# A minibinder for a Paenibacillus DUF4432 protein

The target is a DUF4432 domain-containing protein from an unclassified Paenibacillus.

Target sequence: MVEVAPIVLRSHSLEVIVRKPGTNYNGTRFDWTGWVSSITLHNRHTFCTDESLTPGEGTGGSGLCNEFGIFQPIGYEEALPGGQFPKLGVGLLTRPDEASYKFSRPYMVEPFFIETKADESKVTFTVHAHPCNGYAAKLVKTLSVKDNLLSIAYELINLGEKTIVTHEYCHNFVAIDGNPLGPDYRLKLPMTPTSEPSSPLDFKDGDMTWAYTPEQPFYSGLSGPFPPGLQWELTHKSGVGMRESVDFSPGFIALWGNAHVISPEVFMEIAALSGQTIRWIRQFDFFEHHMEGRTGR

Starting binder sequence: MRLDEDGRAEREYEIDDFDVRFTLELEDDELTVTMTNLDSGTSHSKTISIDDLRERFVDGDLPVFGLLPPPFRRLLQDLIEQS

Predicted structure:
């Protein structure tokens, strides 16, 4: 592969670094397009970190990257051993045996053809359809920056004969200014969760806090439906923060994290009939000196 | 995927750093889906009648169970089409 410089998106206040598909990541878990590896606000504050701080450990996630089919890709159970199945945003993967899908397992990949068109503030990725076992999907993902806002617009076109039933979520590997997760962070959600928190999470007046830096990974979830709009807001005591809004009604919000990283994950549920186009938008707002009472709701 | 003779289907998945188990149970036309975190023992369930599920599926809105693996979603589709 040719080694190339990453894509840089800029506004007056934001610099967003987007990986080119097939560079720095050759795995099959995460979508190769629209991978945000770095976000800098006012040339000063950073928001992205890695899945693991130990090189080679984990599945290679970092920054804002998304995944289709966390449990299993479309067509996996329909593929015979030695046959192929599609992983949206990646390529055609080979099913090696009768075992269940595991995203941590390496799969042989035939990459999709991906076209990239970029300018100073916007990049569009077009993942062309590659027919496989009755599935064929075209994915168009557009990232744009304006002021303090990063917008990600998705268009999924089912060009195949089979219905596409899956999930998409952005795995947000976040740390504000490299600060470890702990009591200096607050996380707001649209609703108070009904499930028990897993590890060091605490709930006070509708906000999540952490009593101490986690000593091991944790995972928690909130079942929806949730209304469209603001889904979560993360702030640090420094006054720096970020929030995500969506134009769909999520069915689930997951919260994953470890000592160095927090990942609020808003799930888009997809059921695309043959010939149908599904569209959705995620918007991330980055701020300094959090503006109380202005949530966008 | 199919329900067994007791009206039950079960499968384990990997989610981030955890193993989870999904269980679907059909009893008296009510469907219960349970997700269990195998590392913590914590579980979450939701129950819906087949009639309510059919109504939501026709409307194209499927968030009723939150995070649901595709084999279970396909099983639900088969159940409402057969009833």
């Amino acid at each position: 592969m040719v080694e190339v410089a990453p894509i840089v998106l800029r506004s007056h206040s934001l610099e967003v670094i987007v990986r080119k598909p097939g560079t720095n990541y050759n795995g099959t878990r995460f979508d190769w397009t629209g991978w945000v590896s770095s976000i800098t606000l006012h040339n000063r504050h950073t928001f992205c970190t890695d899945e693991s701080l130990t090189p080679g450990e984990g599945t290679g996630g970092s920054g804002l990257c998304n995944e289709f089919g966390i449990f299993q890709p479309i067509g996996y159970e329909e593929a015979l051993p030695g046959g192929q199945f599609p992983k949206l945003g990646v390529g055609l993967l080979t099913r090696p045996d009768e075992a269940s899908y595991k995203f941590s397992r390496p799969y042989m990949v035939e990459p999709f053809f991906i076209e990239t068109k970029a300018d100073e503030s916007k990049v569009t990725f077009t993942v062309h359809a590659h027919p496989c076992n009755g599935y064929a999907a075209k994915l168009v993902k557009t990232l744009s920056v304006k002021d303090n806002l990063l917008s990600i617009a998705y268009e999924l076109i089912n060009l195949g004969e089979k219905t596409i039933v899956t999930h998409e979520y952005c795995h947000n590997f976040v740390a504000i200014d490299g600060n470890p997760l702990g009591p200096d962070y607050r996380l707001k959600l649209p609703m108070t969760p009904t499930s028990e928190p897993s590890s060091p999470l605490d709930f006070k007046d509708g906000d999540m806090t952490w009593a101490y830096t986690p000593e091991q990974p944790f995972y928690s979830g909130l079942s929806g439906p949730f209304p469209p709009g603001l889904q979560w807001e993360l702030t640090h005591k420094s006054g720096v923060g970020m929030r995500e809004s969506v134009d769909f009604s999520p069915g689930f919000i997951a919260l994953w994290g470890n000592a160095h990283v927090i990942s609020p994950e808003v799930f888009m549920e997809i059921a695309a009939l043959s010939g149908q186009t599904i569209r959705w938008i995620r918007q991330f707002d980055f701020f300094e000196h959090h503006m109380e009472g202005r949530t966008g709701r | 995927m199919r329900l067994d003779e007791d009206g039950r289907a079960e499968r384990e998945y990997e989610i981030d750093d955890f193993d989870v188990r999904f269980t679907l149970e059909l009893e008296d036309d009510e469907l219960t889906v349970t997700m269990t975190n195998l590392d913590s023992g914590t579980s979450h369930s939701k129950t819906i009648s087949i009639d309510d599920l059919r109504e939501r599926f026709v409307d194209g809105d499927l968030p009723v169970f939150g995070l649901l693996p595709p084999p279970f979603r396909r099983l639900l589709q088969d159940l409402i089409e057969q009833s």

All structures here are modeled, so every effect on binding is a prediction rather than a measurement.

## The loop before helix 2

The first design carries the mutation Leu67Phe. In the starting binder, this loop leucine rests against the target's Phe71, His167, Phe252 and Phe267. The design comes out about level in the prediction, and the parent sequence, the best so far, is kept. The new ring meets the same phenylalanines and trades target His167 for Ile70, suggesting that this hydrophobic patch accepts extra bulk without rewarding it.

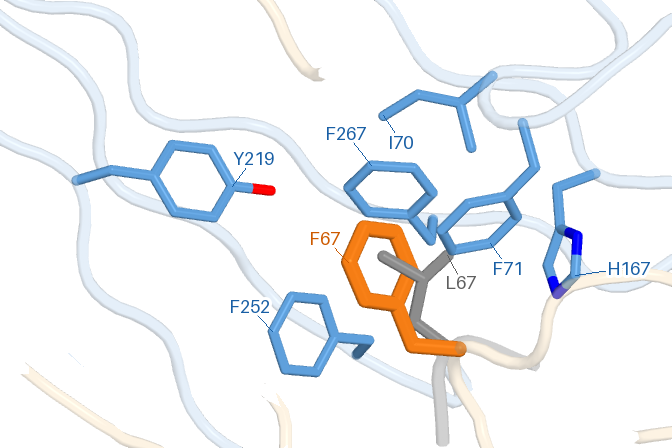
Leu67Phe, with the old side chain in gray, the new one in orange and target residues, including Ile70, Phe71, Phe252 and Phe267, in blue. Only one of the repeated predictions is pictured each time, with dashes for its possible hydrogen bonds; the text counts only contacts that most of the models share.

## The first hairpin and its surroundings

The next design combines Arg11Thr, Asp16Ile and Gln77Leu. Binder Arg11 forms a salt bridge with target Glu77, while binder Gln77 has no lasting contact. Asp16, in the loop between the binder's first two strands, pairs with target Arg29, hydrogen-bonds to His171 and lies against Tyr219 and Trp256, near the like-charged Glu265. This design underperforms in silico and cannot be placed reliably on the target. Lost charge pairing is a plausible cause, though no mutation is isolated.

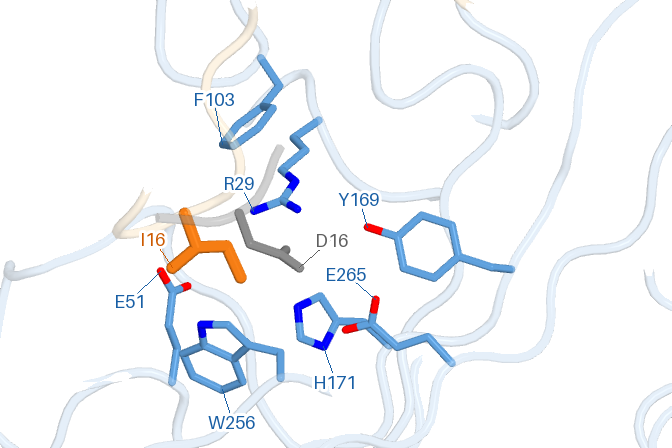
Asp16Ile among target residues including Arg29, His171, Trp256 and Glu265.

Asp16Ile is then paired with Pro70Leu, which replaces a helix 2 proline that only grazes target Phe71 and Val165. The pair comes out behind the parent sequence in the prediction. No dependable binding arrangement emerges. Isoleucine can supply neither aspartate's salt bridge nor its hydrogen bond, although losing the proline may also matter.

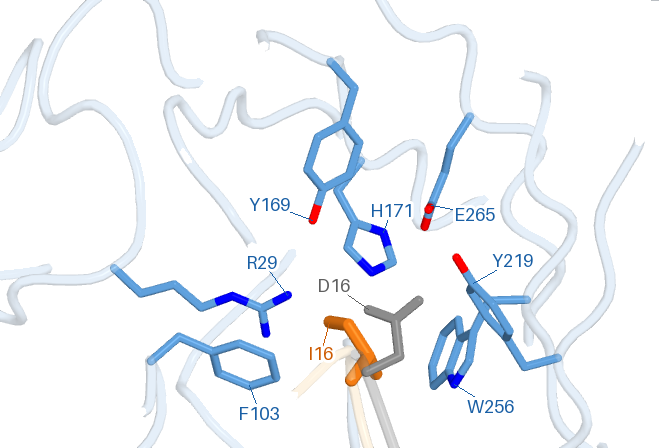
Asp16Ile beside target Arg29, His171, Tyr219 and Trp256.

Tyr13Val and Pro69Ala change a strand 1 residue and a loop residue that both lean on target Phe71. In silico, the design underperforms. Its position on the target is uncertain, but the smaller side chains may cover that aromatic ring less well.

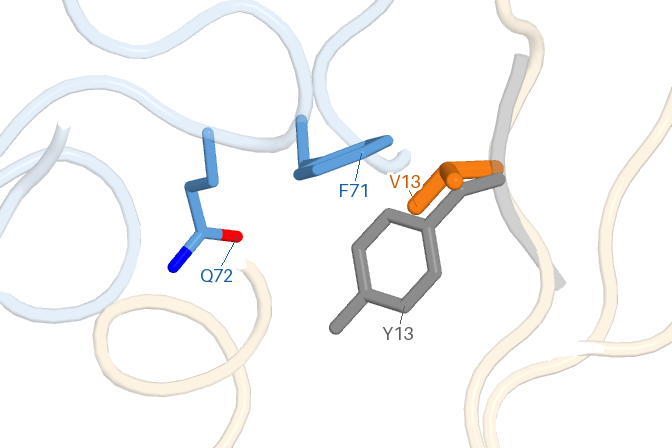
Tyr13Val with target Phe71 and Gln72.

Another design joins Tyr13Val to Phe18Leu and His44Phe. Binder Tyr13 touches target Phe71, Phe18 on strand 2 meets target Phe218 and Tyr219, and His44 on strand 4 hydrogen-bonds to target Ser223. The prediction puts it behind, so the starting binder remains the parent sequence. Without a reliable modeled complex, lost aromatic packing is only one possible explanation.

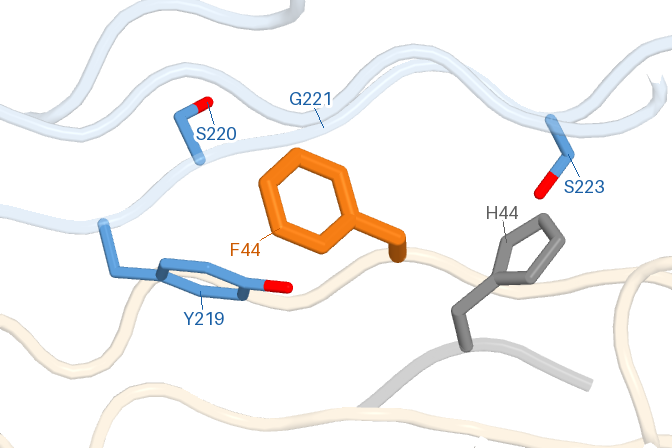
His44Phe near target Tyr219, Ser220, Gly221 and Ser223.

Ile15Leu and Asp16Glu alter adjacent binder residues. Ile15 sits against target Ile70, Phe71 and Tyr219, while Asp16 engages target Arg29 and His171. This design outperforms the parent sequence by a wide margin in silico, and both mutations are carried forward. The new residues keep their predecessors' partners. Elsewhere, binder Arg73 gains a hydrogen bond to the backbone of target Ile270, and binder Asp17 loses its packing against Trp256. The longer glutamate may reach its partners more comfortably, or leucine may fit better, but the contacts do not explain so large a gain.

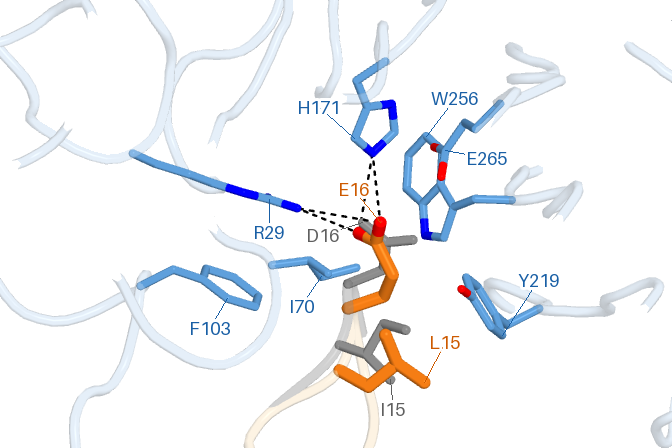
Asp16Glu and Ile15Leu with target residues including Arg29, Ile70, His171 and Tyr219.

## The edges of the interface

Arg11Gln, Leu68Val and Pro71Lys come next. Binder Arg11 pairs with target Glu77, binder Pro71 rests against that same glutamate, and the backbone of Leu68 hydrogen-bonds to target His167. The combination comes out behind in the prediction and is dropped. Lys71 takes over the salt bridge and Val68 keeps the backbone bond, but Gln11 only brushes target Ser100. Although some contacts appear elsewhere, binder Leu15 loses target Phe71 and binder Arg73 loses its bond to Ile270. The relocated salt bridge apparently does not offset the other changes.

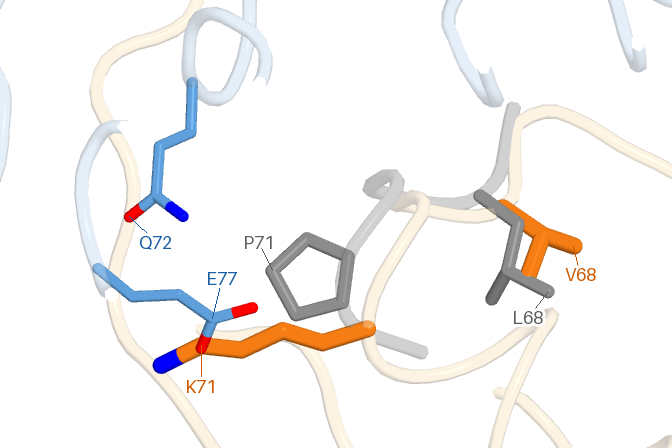
Pro71Lys and Leu68Val with target Gln72 and Glu77.

His44Arg changes a strand 4 residue that, in the current parent sequence, no longer contacts the target consistently. It comes out ahead in the prediction and is retained. Arginine finds no regular partner either. The backbone of binder Gly66 gains a hydrogen bond to target Ser223, while binder Pro63 loses touch with target Pro225. Any benefit appears indirect, and its cause is unclear.

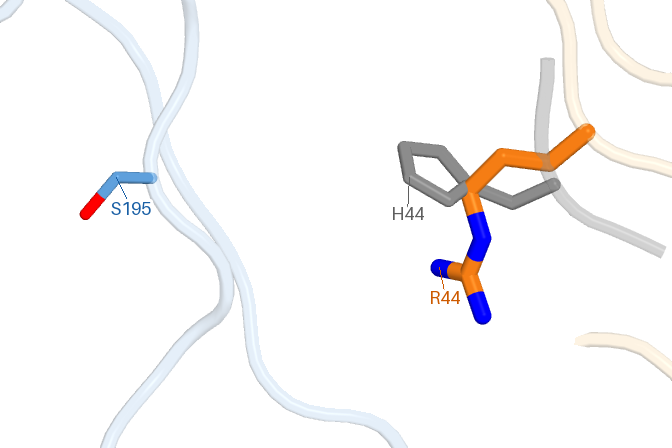
His44Arg near target Ser195.

## The hairpin and loop across the aromatic surface

Glu14Asp is combined with Leu67Asn. Binder Glu14 lies against target Lys102 and Phe103 and hydrogen-bonds to Ser104 and the backbone of Phe103 and Ser104, while Leu67 occupies the phenylalanine-rich patch. The design underperforms heavily in silico, with no trustworthy placement on the target. A shorter acid may fall short of its partners, and a polar amide probably suits the patch less well than leucine or phenylalanine. Either mutation could be responsible.

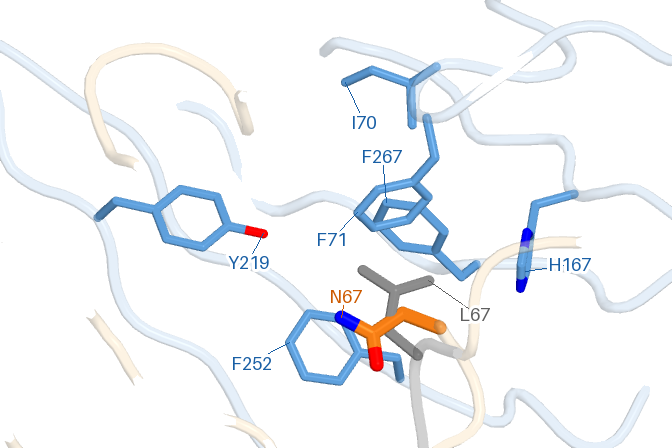
Leu67Asn among target residues including Ile70, Phe71, Phe252 and Phe267.

Asp17Asn and Pro69Ala modify two binder loops. Asp17 touches target Pro217 and hydrogen-bonds to Trp256, and Pro69 lies against target Phe71. The prediction places this design far behind the parent sequence, and its contacts cannot be read reliably. Neutral asparagine may accept a weaker hydrogen bond, while alanine may loosen its loop. Both designs containing Pro69Ala fall behind, but neither tests it alone.

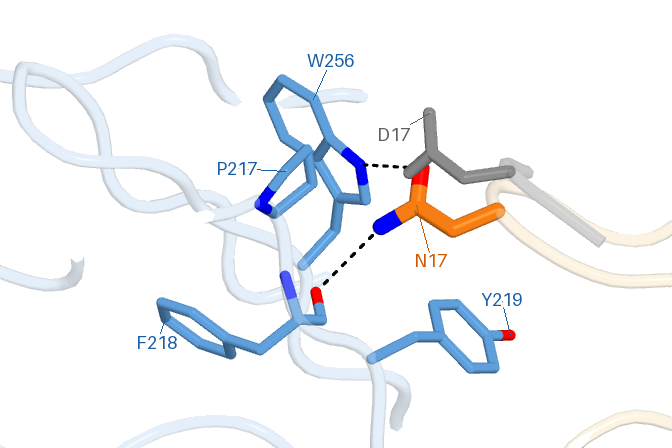
Asp17Asn with target Pro217, Phe218, Tyr219 and Trp256.

Phe18Ile replaces a binder ring that rests on target Tyr219. On its own, this mutation underperforms in silico. Isoleucine still reaches Tyr219, but binder Tyr13, Gly66 and Leu67 lose their respective contacts with target Gln72, Ser223 and Ile70. A flat aromatic ring probably seats the hairpin better than a branched aliphatic group, which also fits the earlier design containing Phe18Leu.

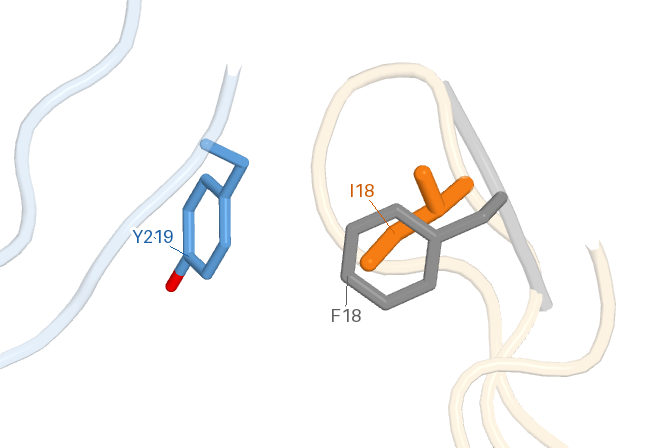
Phe18Ile beside target Tyr219.

Glu16Val replaces the binder acid that engages target Arg29 and His171. The design comes out behind in the prediction. Valine still contacts target Tyr219 and Trp256, but the salt bridge and hydrogen bond disappear, and binder Leu15 and Leu67 both lose target Ile70. Together with the Asp16Ile designs, this suggests that an acid's polar interactions outweigh any repulsion from target Glu265.

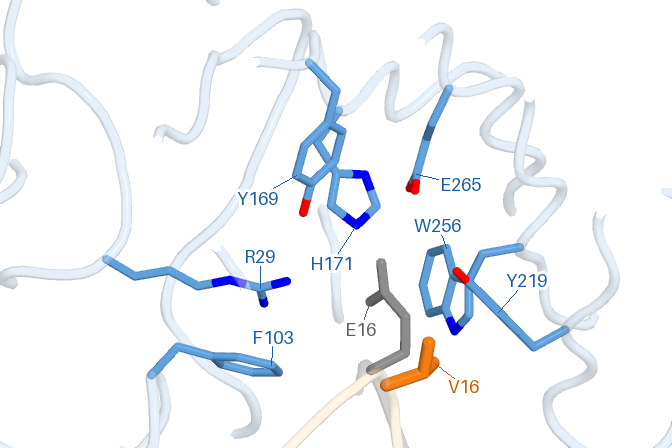
Glu16Val with target residues including Arg29, His171, Tyr219 and Trp256.

Leu15Ile and Glu16Asp restore the starting residues at the positions facing target Ile70 and Arg29, while Leu62Phe changes a loop residue that skims target Glu269. In silico, the design underperforms by a wide margin, leaving the parent sequence unchanged. Asp16 keeps the acid's partners, but Ile15 misses target Phe71 and Phe62 makes no persistent contact. Binder Asp19 also loses a salt bridge to target Lys102, and binder Asp17 approaches the like-charged target Glu51. This supports the value of Leu15 and Glu16 as a pair, though Leu62Phe may contribute to the decline.

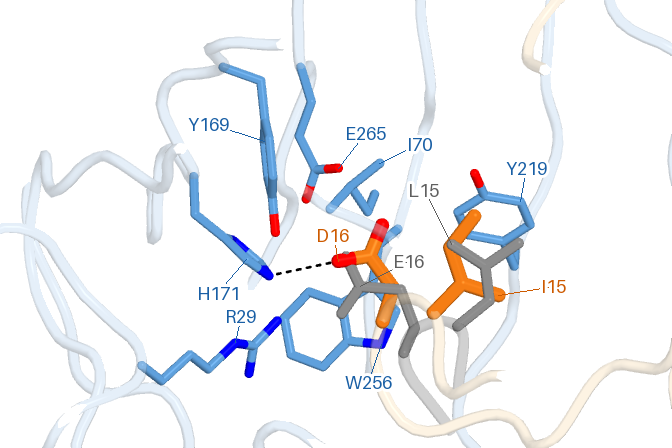
Glu16Asp and Leu15Ile with target residues including Arg29, Ile70, His171 and Tyr219.

## Helix 2 and the target strand at Val165

Met35Lys, Pro70Gly and Gln77Phe are introduced together. Binder Pro70 now lies against target Val165 and His167, whereas Met35 and Gln77 have no regular target partners. The design outperforms in silico and becomes the parent sequence. Phe77 settles against target Val165 and Ala271, Gly70 only grazes Val165, and Lys35 has no lasting contact. Binder Val20 gains target Phe71, and binder Asp61 and Pro63 meet target Pro225, although the Asp19 salt bridge and Gly66 hydrogen bond are lost. Added hydrophobic contact from Phe77 is a plausible reason, but the three mutations cannot be separated.

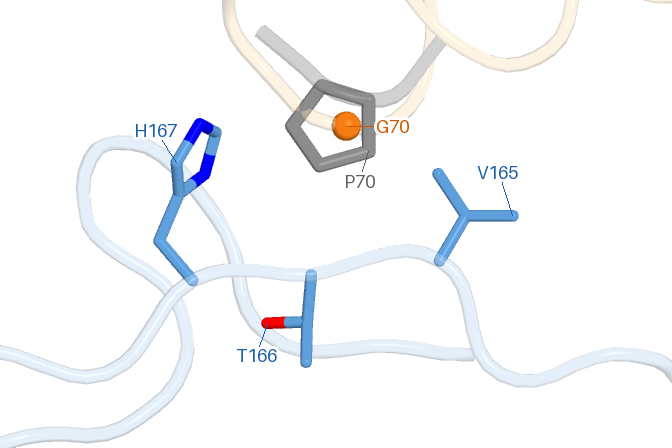
Pro70Gly beside target Val165, Thr166 and His167.

Phe22His, Gly70Ser and Arg74Leu follow. Binder Phe22 rests on target Phe71, Gly70 skims target Val165, and Arg74 hydrogen-bonds to target Tyr135 and the backbone of Thr163. The prediction shows a near tie, and the parent sequence stays. His22 keeps the Phe71 contact, Ser70 touches Val165 and hydrogen-bonds to its backbone, and Leu74 also meets Val165. These additions may balance the loss of the arginine's hydrogen bonds and of binder Asp61's contact with target Pro225.

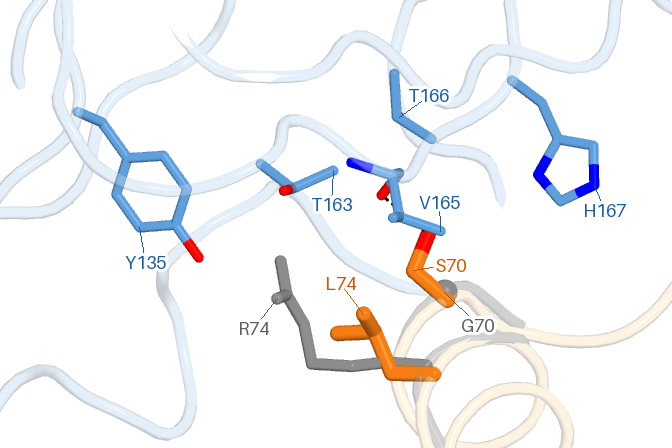
Arg74Leu and Gly70Ser with target residues including Tyr135, Thr163 and Val165.

## The whole interface

The best design carries Ile15Leu, Asp16Glu, Met35Lys, His44Arg, Pro70Gly and Gln77Phe. It comes out far ahead of the starting binder in the prediction, with a confidently modeled interface.

Final binder sequence: MRLDEDGRAEREYELEDFDVRFTLELEDDELTVTKTNLDSGTSRSKTISIDDLRERFVDGDLPVFGLLPGPFRRLLFDLIEQS

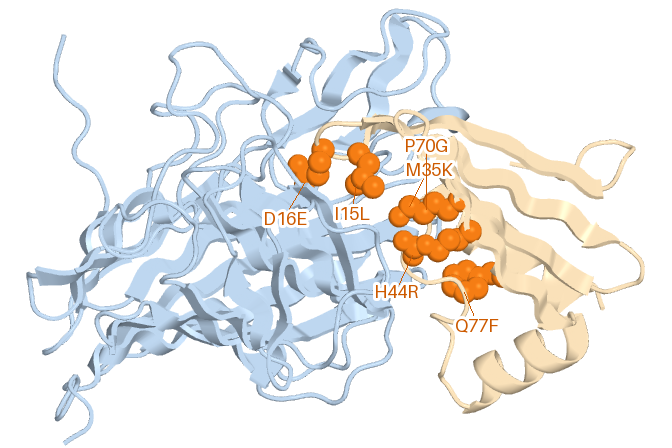
The final complex, with the target in pale blue, the binder in pale orange and side chains that differ from the start as orange spheres.

The predictions favor an acid at binder position 16 to meet target Arg29 and His171, preferably glutamate with leucine at 15. They also favor an aromatic ring at 18 against target Tyr219, and leucine or phenylalanine at 67 in the hydrophobic patch. Binder Tyr13, Phe22 and Pro69 help cover target Phe71, while binder Arg11, Glu14, Asp17 and Arg73 supply polar contacts, though none is tested alone. Arginine at 44 is favored for unclear reasons, and phenylalanine at 77, as part of a favored trio, extends the packing to target Ala271.

The predictions argue against aliphatic residues at 16 or 18. More tentatively, because the evidence comes from combined mutations, they disfavor a polar residue at 67, smaller side chains at 13 and 69, and shortening Glu14 or neutralizing Arg11 or Asp17 on the binder.